# Nanobody substitutions against the UPF0102 protein SAMN02745174_00709

The target is the UPF0102 protein SAMN02745174_00709 from Fusobacteriaceae.

Target sequence: MISNRSKGFIYEEKAISFLEKEGLHILCKNYMGSYGELDIICKKDKTLIFVEVKYRKNSDYGYGQEAIDTKKQRRLYYTAMEYIRKNRYYNWSIRFDAVIFLDEKIHWIKNILWGDEIGF

Starting nanobody sequence: EVQLLESGGGLVQPGGSLRLSCAASGFTLSDVIMSWVRQAPGKGPEWVSAIFVFLDATDYADSVKGRFTISRDNSKNTLYLQMNSLRAEDTAVYYCAKLAFKGESESDYRGQGTLVTVSS

Co-folded model of the target and the binder:
Amino acid sequence: MISNRSKGFIYEEKAISFLEKEGLHILCKNYMGSYGELDIICKKDKTLIFVEVKYRKNSDYGYGQEAIDTKKQRRLYYTAMEYIRKNRYYNWSIRFDAVIFLDEKIHWIKNILWGDEIGF
Amino acid sequence: EVQLLESGGGLVQPGGSLRLSCAASGFTLSDVIMSWVRQAPGKGPEWVSAIFVFLDATDYADSVKGRFTISRDNSKNTLYLQMNSLRAEDTAVYYCAKLAFKGESESDYRGQGTLVTVSS
Repeated sequence: MISNRSKGFIYEEKAISFLEKEGLHILCKNYMGSYGELDIICKKDKTLIFVEVKYRKNSDYGYGQEAIDTKKQRRLYYTAMEYIRKNRYYNWSIRFDAVIFLDEKIHWIKNILWGDEIGF
Repeated sequence: EVQLLESGGGLVQPGGSLRLSCAASGFTLSDVIMSWVRQAPGKGPEWVSAIFVFLDATDYADSVKGRFTISRDNSKNTLYLQMNSLRAEDTAVYYCAKLAFKGESESDYRGQGTLVTVSS
């Protein structure tokens, strides 16, 4: 039986391969910041894209209907800010996406967080 | 709604000083990365300085280190850029900016700018 860490690694590697095929450049995986972690960090054009990888079984609803609670949203944002500062991406736009594995299918959901939705 | 208003630009002799101000409304400075960006005539935008207000940390472009100081006043929700030892190559329109999300219009993350002219 594959552990939860090993299962997460497998899906993250599949997401990376998918994102590369879609034209994104991978900068970092499993970034551990002071406020939380980011699964995949990539870029395209002048946009930093922070990607969360999720695995789901048998949902009757769409992949974008699960809400990220406010505490998780803030941790993702602050961790992204920390990455931006350390790597000097100050003039770049940002985007938060999800790659959801539903059974054997990959679903890429763009723009899962917006600045006004983070609760500032 | 987010608003950023720069002021304090003008004509100054080489070696002189100016202090730029950026009044912010519609968000709290303490939760975002703020930066100064300048655009000289006929050139693209150039990042100048950033402040990560949440961590009270600053960073500077090499061309301005030791001459420029970014700061803030949280009680006035205002960002500052103290510019000393000004040179002709510092001539530009200076913009303050908050971190942009992909798809935001320029008016949502950047002010209209203030002109700094350094000449004899």

All structures and binding effects described here are computed rather than measured, and may be mistaken.

## 1. K102T

K102, in the nanobody's CDR3, lies against target T47 and R95 and forms a backbone-to-backbone hydrogen bond with target I94. With threonine in its place, the variant ranks about the same, so the parent sequence keeps lysine.

T102 preserves the backbone pairing and the R95 contact, loses T47, and adds a side-chain hydrogen bond to the I94 backbone. The pairing, which does not require lysine, may be what matters most here.

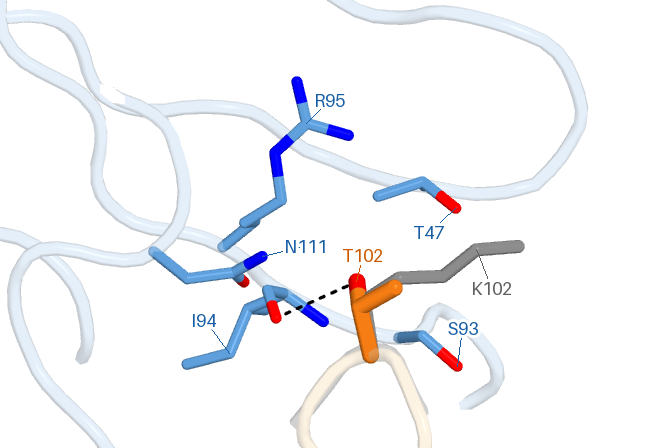
K102T near target T47, I94 and R95, with the old side chain in gray, the new one in orange and target residues in blue. Throughout, dashed lines are the polar contacts of just the one model drawn; the text counts only contacts that most of the models share.

## 2. D31E

D31 in CDR1 rests against target F120, and glutamate lengthens it while keeping the charge. The substitution is predicted to be harmless but brings no gain, and is not kept.

E31 only grazes target Y77 and F120, and binder F101 loses contact with target I118. Neither weakened contact appears decisive.

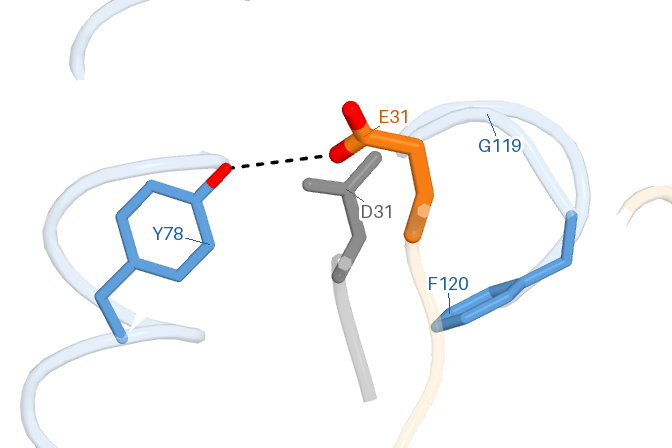
D31E beside target Y78, G119 and F120.

## 3. F52H

Histidine replaces F52, a CDR2 residue that lies against target R85. The variant ranks far worse, and phenylalanine stays.

No reliable bound arrangement emerges, so there are no new contacts to interpret. A plausible reason is that the smaller, more polar imidazole stands in poorly for a six-membered aromatic ring.

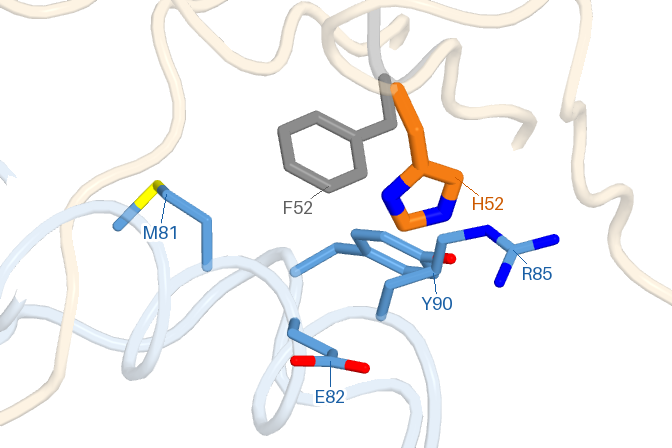
F52H laid onto the parent's pose, near target M81, E82, R85 and Y90.

## 4. F101Q

F101 in CDR3 sits among target Y77, I94, F96, W114, G115 and I118. Changing it to glutamine is computed to be strongly unfavorable, leaving the parent sequence as it was.

The nanobody can no longer be placed with confidence. This patch is largely hydrophobic, and a flexible, polar amide probably cannot fill it as the ring does.

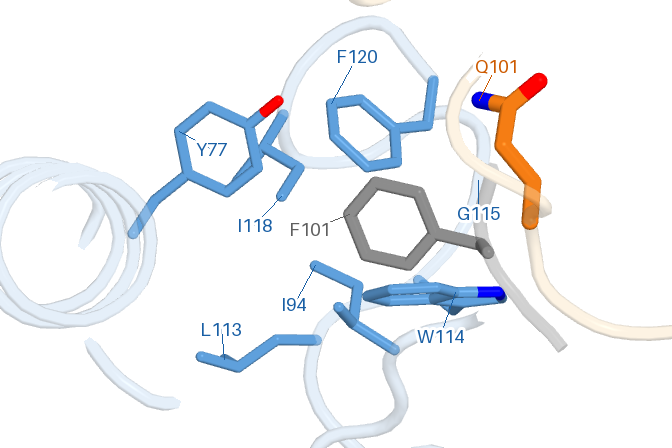
F101Q with target Y77, I94, W114, G115 and I118.

## 5. D31Y

Binder D31, in contact with target F120, now becomes tyrosine. The ranking hardly moves, and aspartate remains.

Y31 still touches F120 and makes a backbone hydrogen bond to target Y77, while binder F101 loses target I118. These changes may offset each other, or may simply count for little.

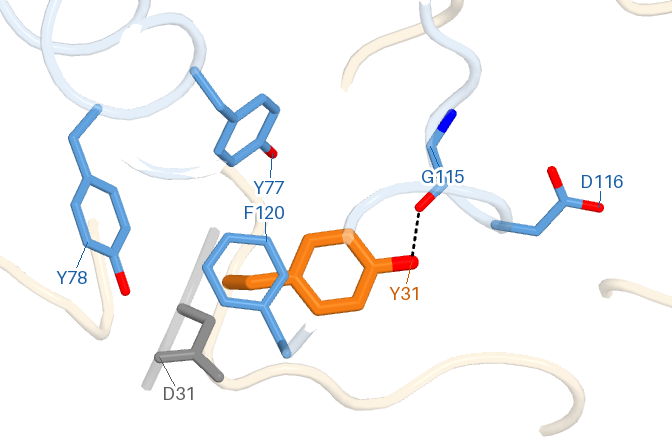
D31Y near target Y77, Y78 and F120.

## 6. A50Y

The methyl group of A50 in CDR2 meets target Y90. Putting a tyrosine there is predicted to be very harmful, and the substitution is dropped.

The variant yields no dependable model of the complex. Alanine likely leaves room for the Y90 ring, which a second bulky ring would crowd.

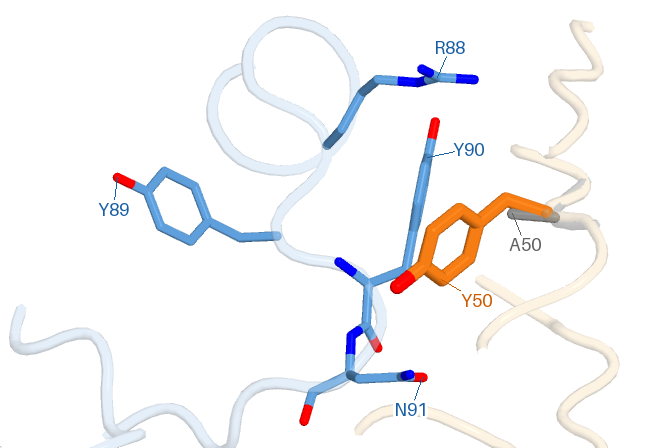
A50Y overlaid on the parent's pose, with target R88, Y89, Y90 and N91.

## 7. A57W

A57 in CDR2, which only just reaches target R85, becomes tryptophan. This variant ranks far better and becomes the parent sequence.

W57 lies against both R85 and Y90 of the target. A broad indole suits arginine and aromatic neighbors, and it probably covers surface that alanine left open. The gain comes even though binder F52 loses target R85 and binder F101 loses target Y77.

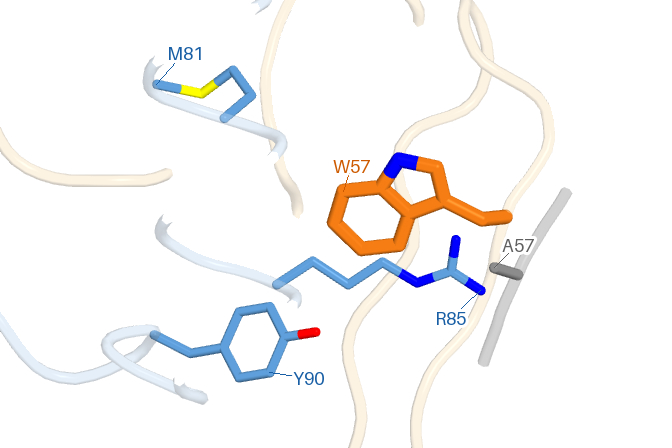
A57W beside target M81, R85 and Y90.

## 8. V32F

V32 in CDR1 makes only glancing contact with target Y77. Phenylalanine here is computed to be favorable, and V32F joins A57W in the parent sequence.

F32 reaches target G115 and I118, which binder F101 also contacts. The larger side chain seems to extend that nonpolar cluster, helped by the close approach that glycine allows a ring.

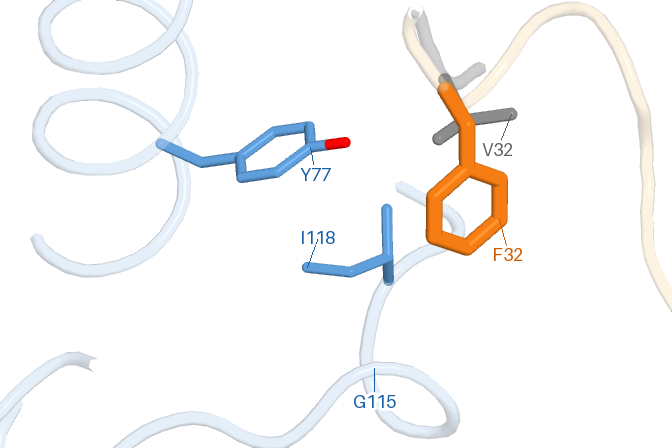
V32F with target Y77, G115 and I118.

## 9. K102E

Glutamate reverses the charge of binder K102, which touches target T47 and R95 and pairs with the I94 backbone. The variant ranks level with the parent sequence and is not carried forward.

E102 retains those contacts and adds a salt bridge to R95. The cost of stripping water from the charged groups may cancel their attraction.

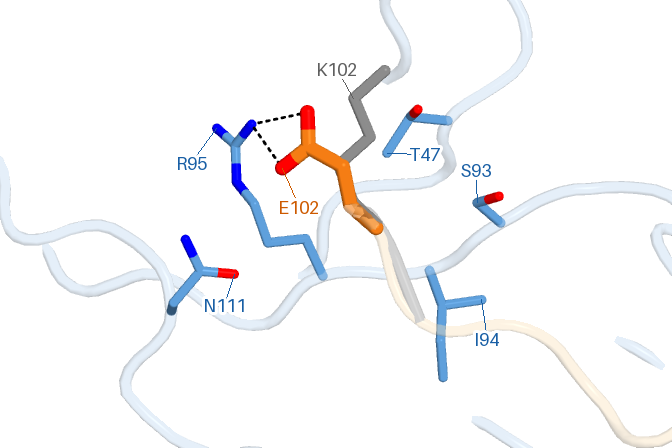
K102E near target T47, I94 and R95.

## 10. D59F

D59 in CDR2 forms a salt bridge with target R88, and both touches and hydrogen-bonds to target Y90. With phenylalanine instead, the variant ranks far worse, so aspartate is retained.

The nanobody is modelled in a different pose, with F59 against target W114, G115 and I118. These contacts belong to a rearranged complex and should not be read as additions to the old one. Aspartate's polar interactions probably help set the original orientation.

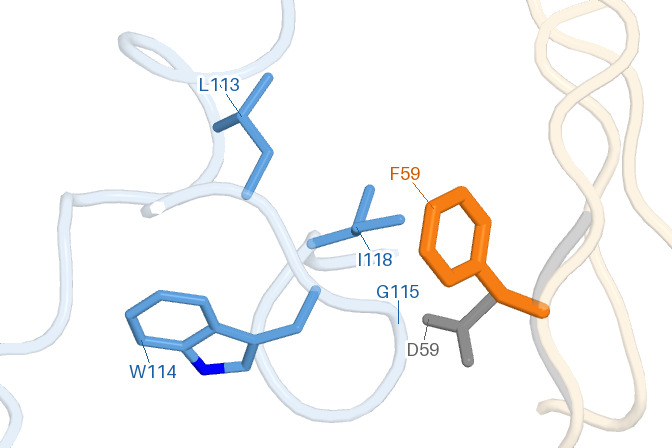
D59F with the old binder laid onto the new pose, near target L113, W114, G115 and I118.

## 11. L99D

Aspartate replaces L99 in CDR3, which nestles against target M81, I84 and I94. The predicted effect is severely harmful, and leucine stays.

No trustworthy pose is found. The likely problem is burying a charge among nonpolar side chains that offer it no partner.

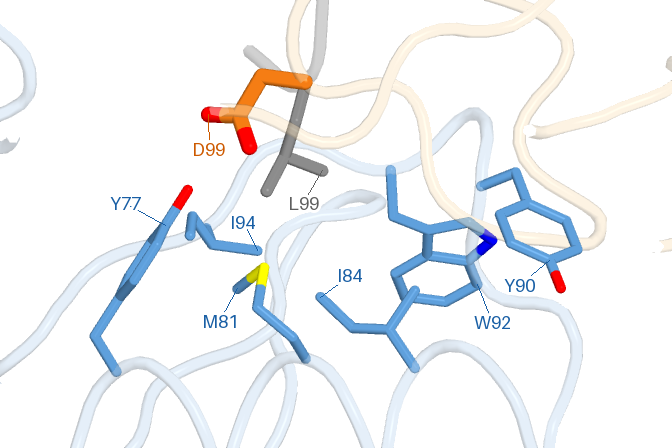
L99D laid onto the parent's pose, among target M81, I84, Y90 and I94.

## 12. W57Y

Binder W57, which spans target R85 and Y90, is exchanged for tyrosine. The variant ranks far worse and is set aside.

Y57 keeps R85 but misses Y90. Binder F52 and L55 both lose target Y78, and binder T58 loses its backbone hydrogen bond to R85, although binder F101 regains target Y77. Aromaticity alone seems insufficient: the indole's reach may seat the whole CDR2 loop.

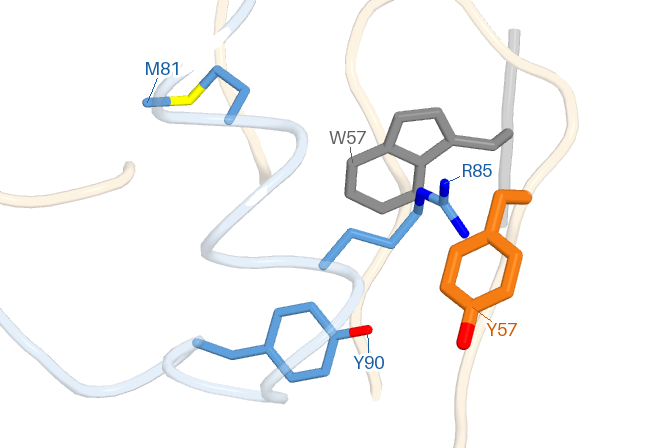
W57Y beside target M81, R85 and Y90.

## 13. L55I

L55 in CDR2 contacts target Y35 and Y78. Its isomer isoleucine is computed to be unfavorable, so the parent sequence is unchanged.

I55 holds on to Y35 but not Y78. Since both residues are similarly hydrophobic, shape is the likely cause, with branching nearer the backbone making it harder to touch both rings.

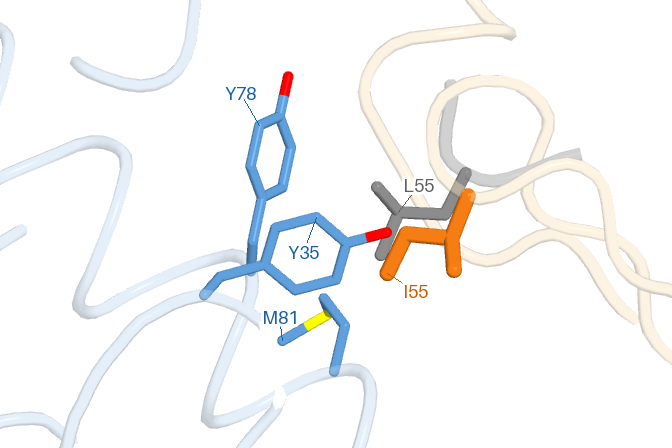
L55I with target Y35, Y78 and M81.

## 14. K102D

Binder K102, lying on target T47 and R95 and backbone-paired with I94, is changed to aspartate. The substitution is predicted to be neutral and is not adopted.

D102 keeps these contacts and forms a salt bridge with R95, as glutamate did. Positive, uncharged and negative residues all rank alike here, which suggests that their shared backbone bond outweighs charge.

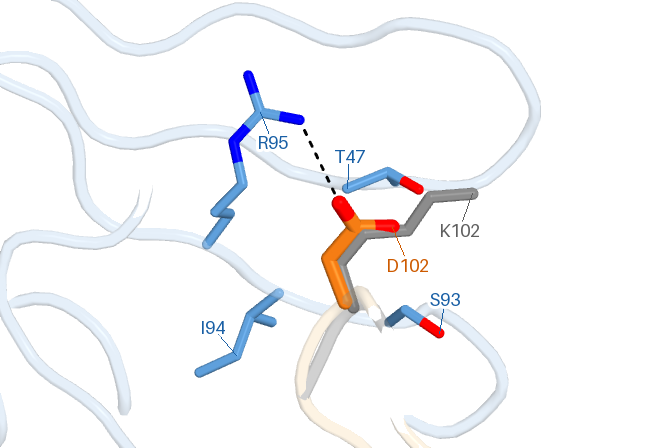
K102D near target T47, S93, I94 and R95.

## 15. T58Q

T58 in CDR2 makes a backbone hydrogen bond to target R85. Glutamine leaves the ranking essentially where it was, and threonine stays.

Q58 merely brushes R85, and binder L55 loses target Y78. That same loss accompanied L55I, so the missing Y78 contact cannot by itself explain why isoleucine ranked worse.

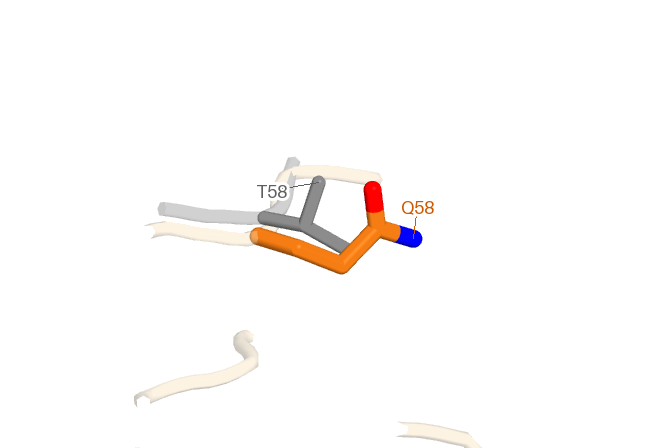
T58Q, with no target residue close enough to be drawn.

## 16. D31Y

In the current parent sequence, binder D31 makes a backbone hydrogen bond to target Y77. Tyrosine, now tested alongside F32 and W57, is again predicted to be harmless without being helpful, and is not kept.

Y31 preserves that bond and touches target F120, while binder F52 loses target Y78. The side chain at position 31 appears to matter little in either background.

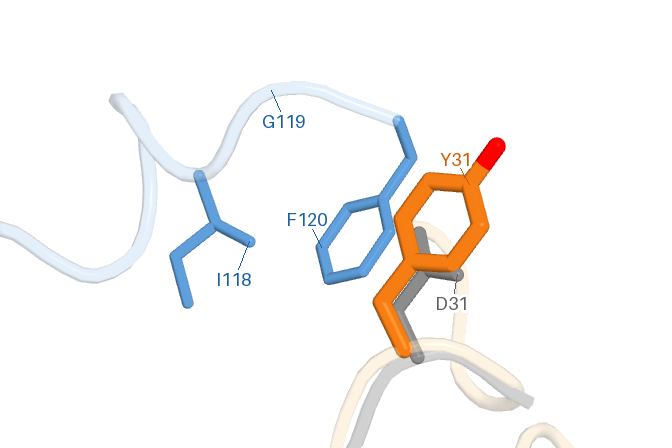
D31Y beside target I118, G119 and F120.

## 17. F52Y

Binder F52 now lies against target Y78 and M81, and tyrosine adds a hydroxyl to its ring. The variant ranks about the same, so phenylalanine remains.

Y52 keeps M81 and loses Y78. Unlike histidine, tyrosine preserves the six-membered ring, which may explain the tolerance, though the two were tested in different parent sequences.

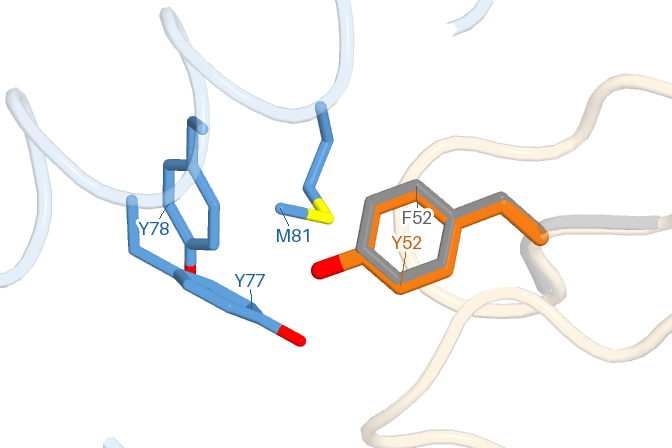
F52Y with target Y77, Y78 and M81.

## What the predictions favor

The best design carries A57W and V32F. It ranks far better than the start, and its interface is predicted with confidence.

Final sequence: EVQLLESGGGLVQPGGSLRLSCAASGFTLSDFIMSWVRQAPGKGPEWVSAIFVFLDWTDYADSVKGRFTISRDNSKNTLYLQMNSLRAEDTAVYYCAKLAFKGESESDYRGQGTLVTVSS

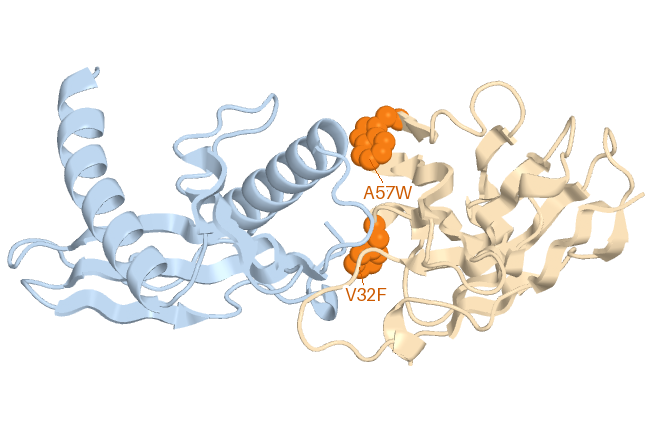
The final complex, with the target in pale blue, the binder in pale orange and the side chains that differ from the start as orange spheres.

The predictions favor a binder that covers this target's nonpolar surfaces with well-fitted side chains. In CDR3, that means leucine at 99 against target M81, I84 and I94, and phenylalanine at 101 in the patch around target F96 and W114. Phenylalanine at binder position 32 adds coverage of target G115 and I118.

Around target Y90, CDR2 does best with tryptophan at 57, a small residue at 50, and aspartate at 59 to pair with target R88. Nearby, binder position 55 prefers leucine to isoleucine, and 52 accepts phenylalanine or tyrosine. Binder positions 31, 58 and 102 tolerate the substitutions tried, with 102 always keeping its backbone bond to target I94.

The predictions argue against polar or charged replacements at binder positions 99 and 101, histidine at 52, bulk at 50, a smaller side chain at 57, and a hydrophobic ring at 59. An added salt bridge to target R95 brings no predicted benefit.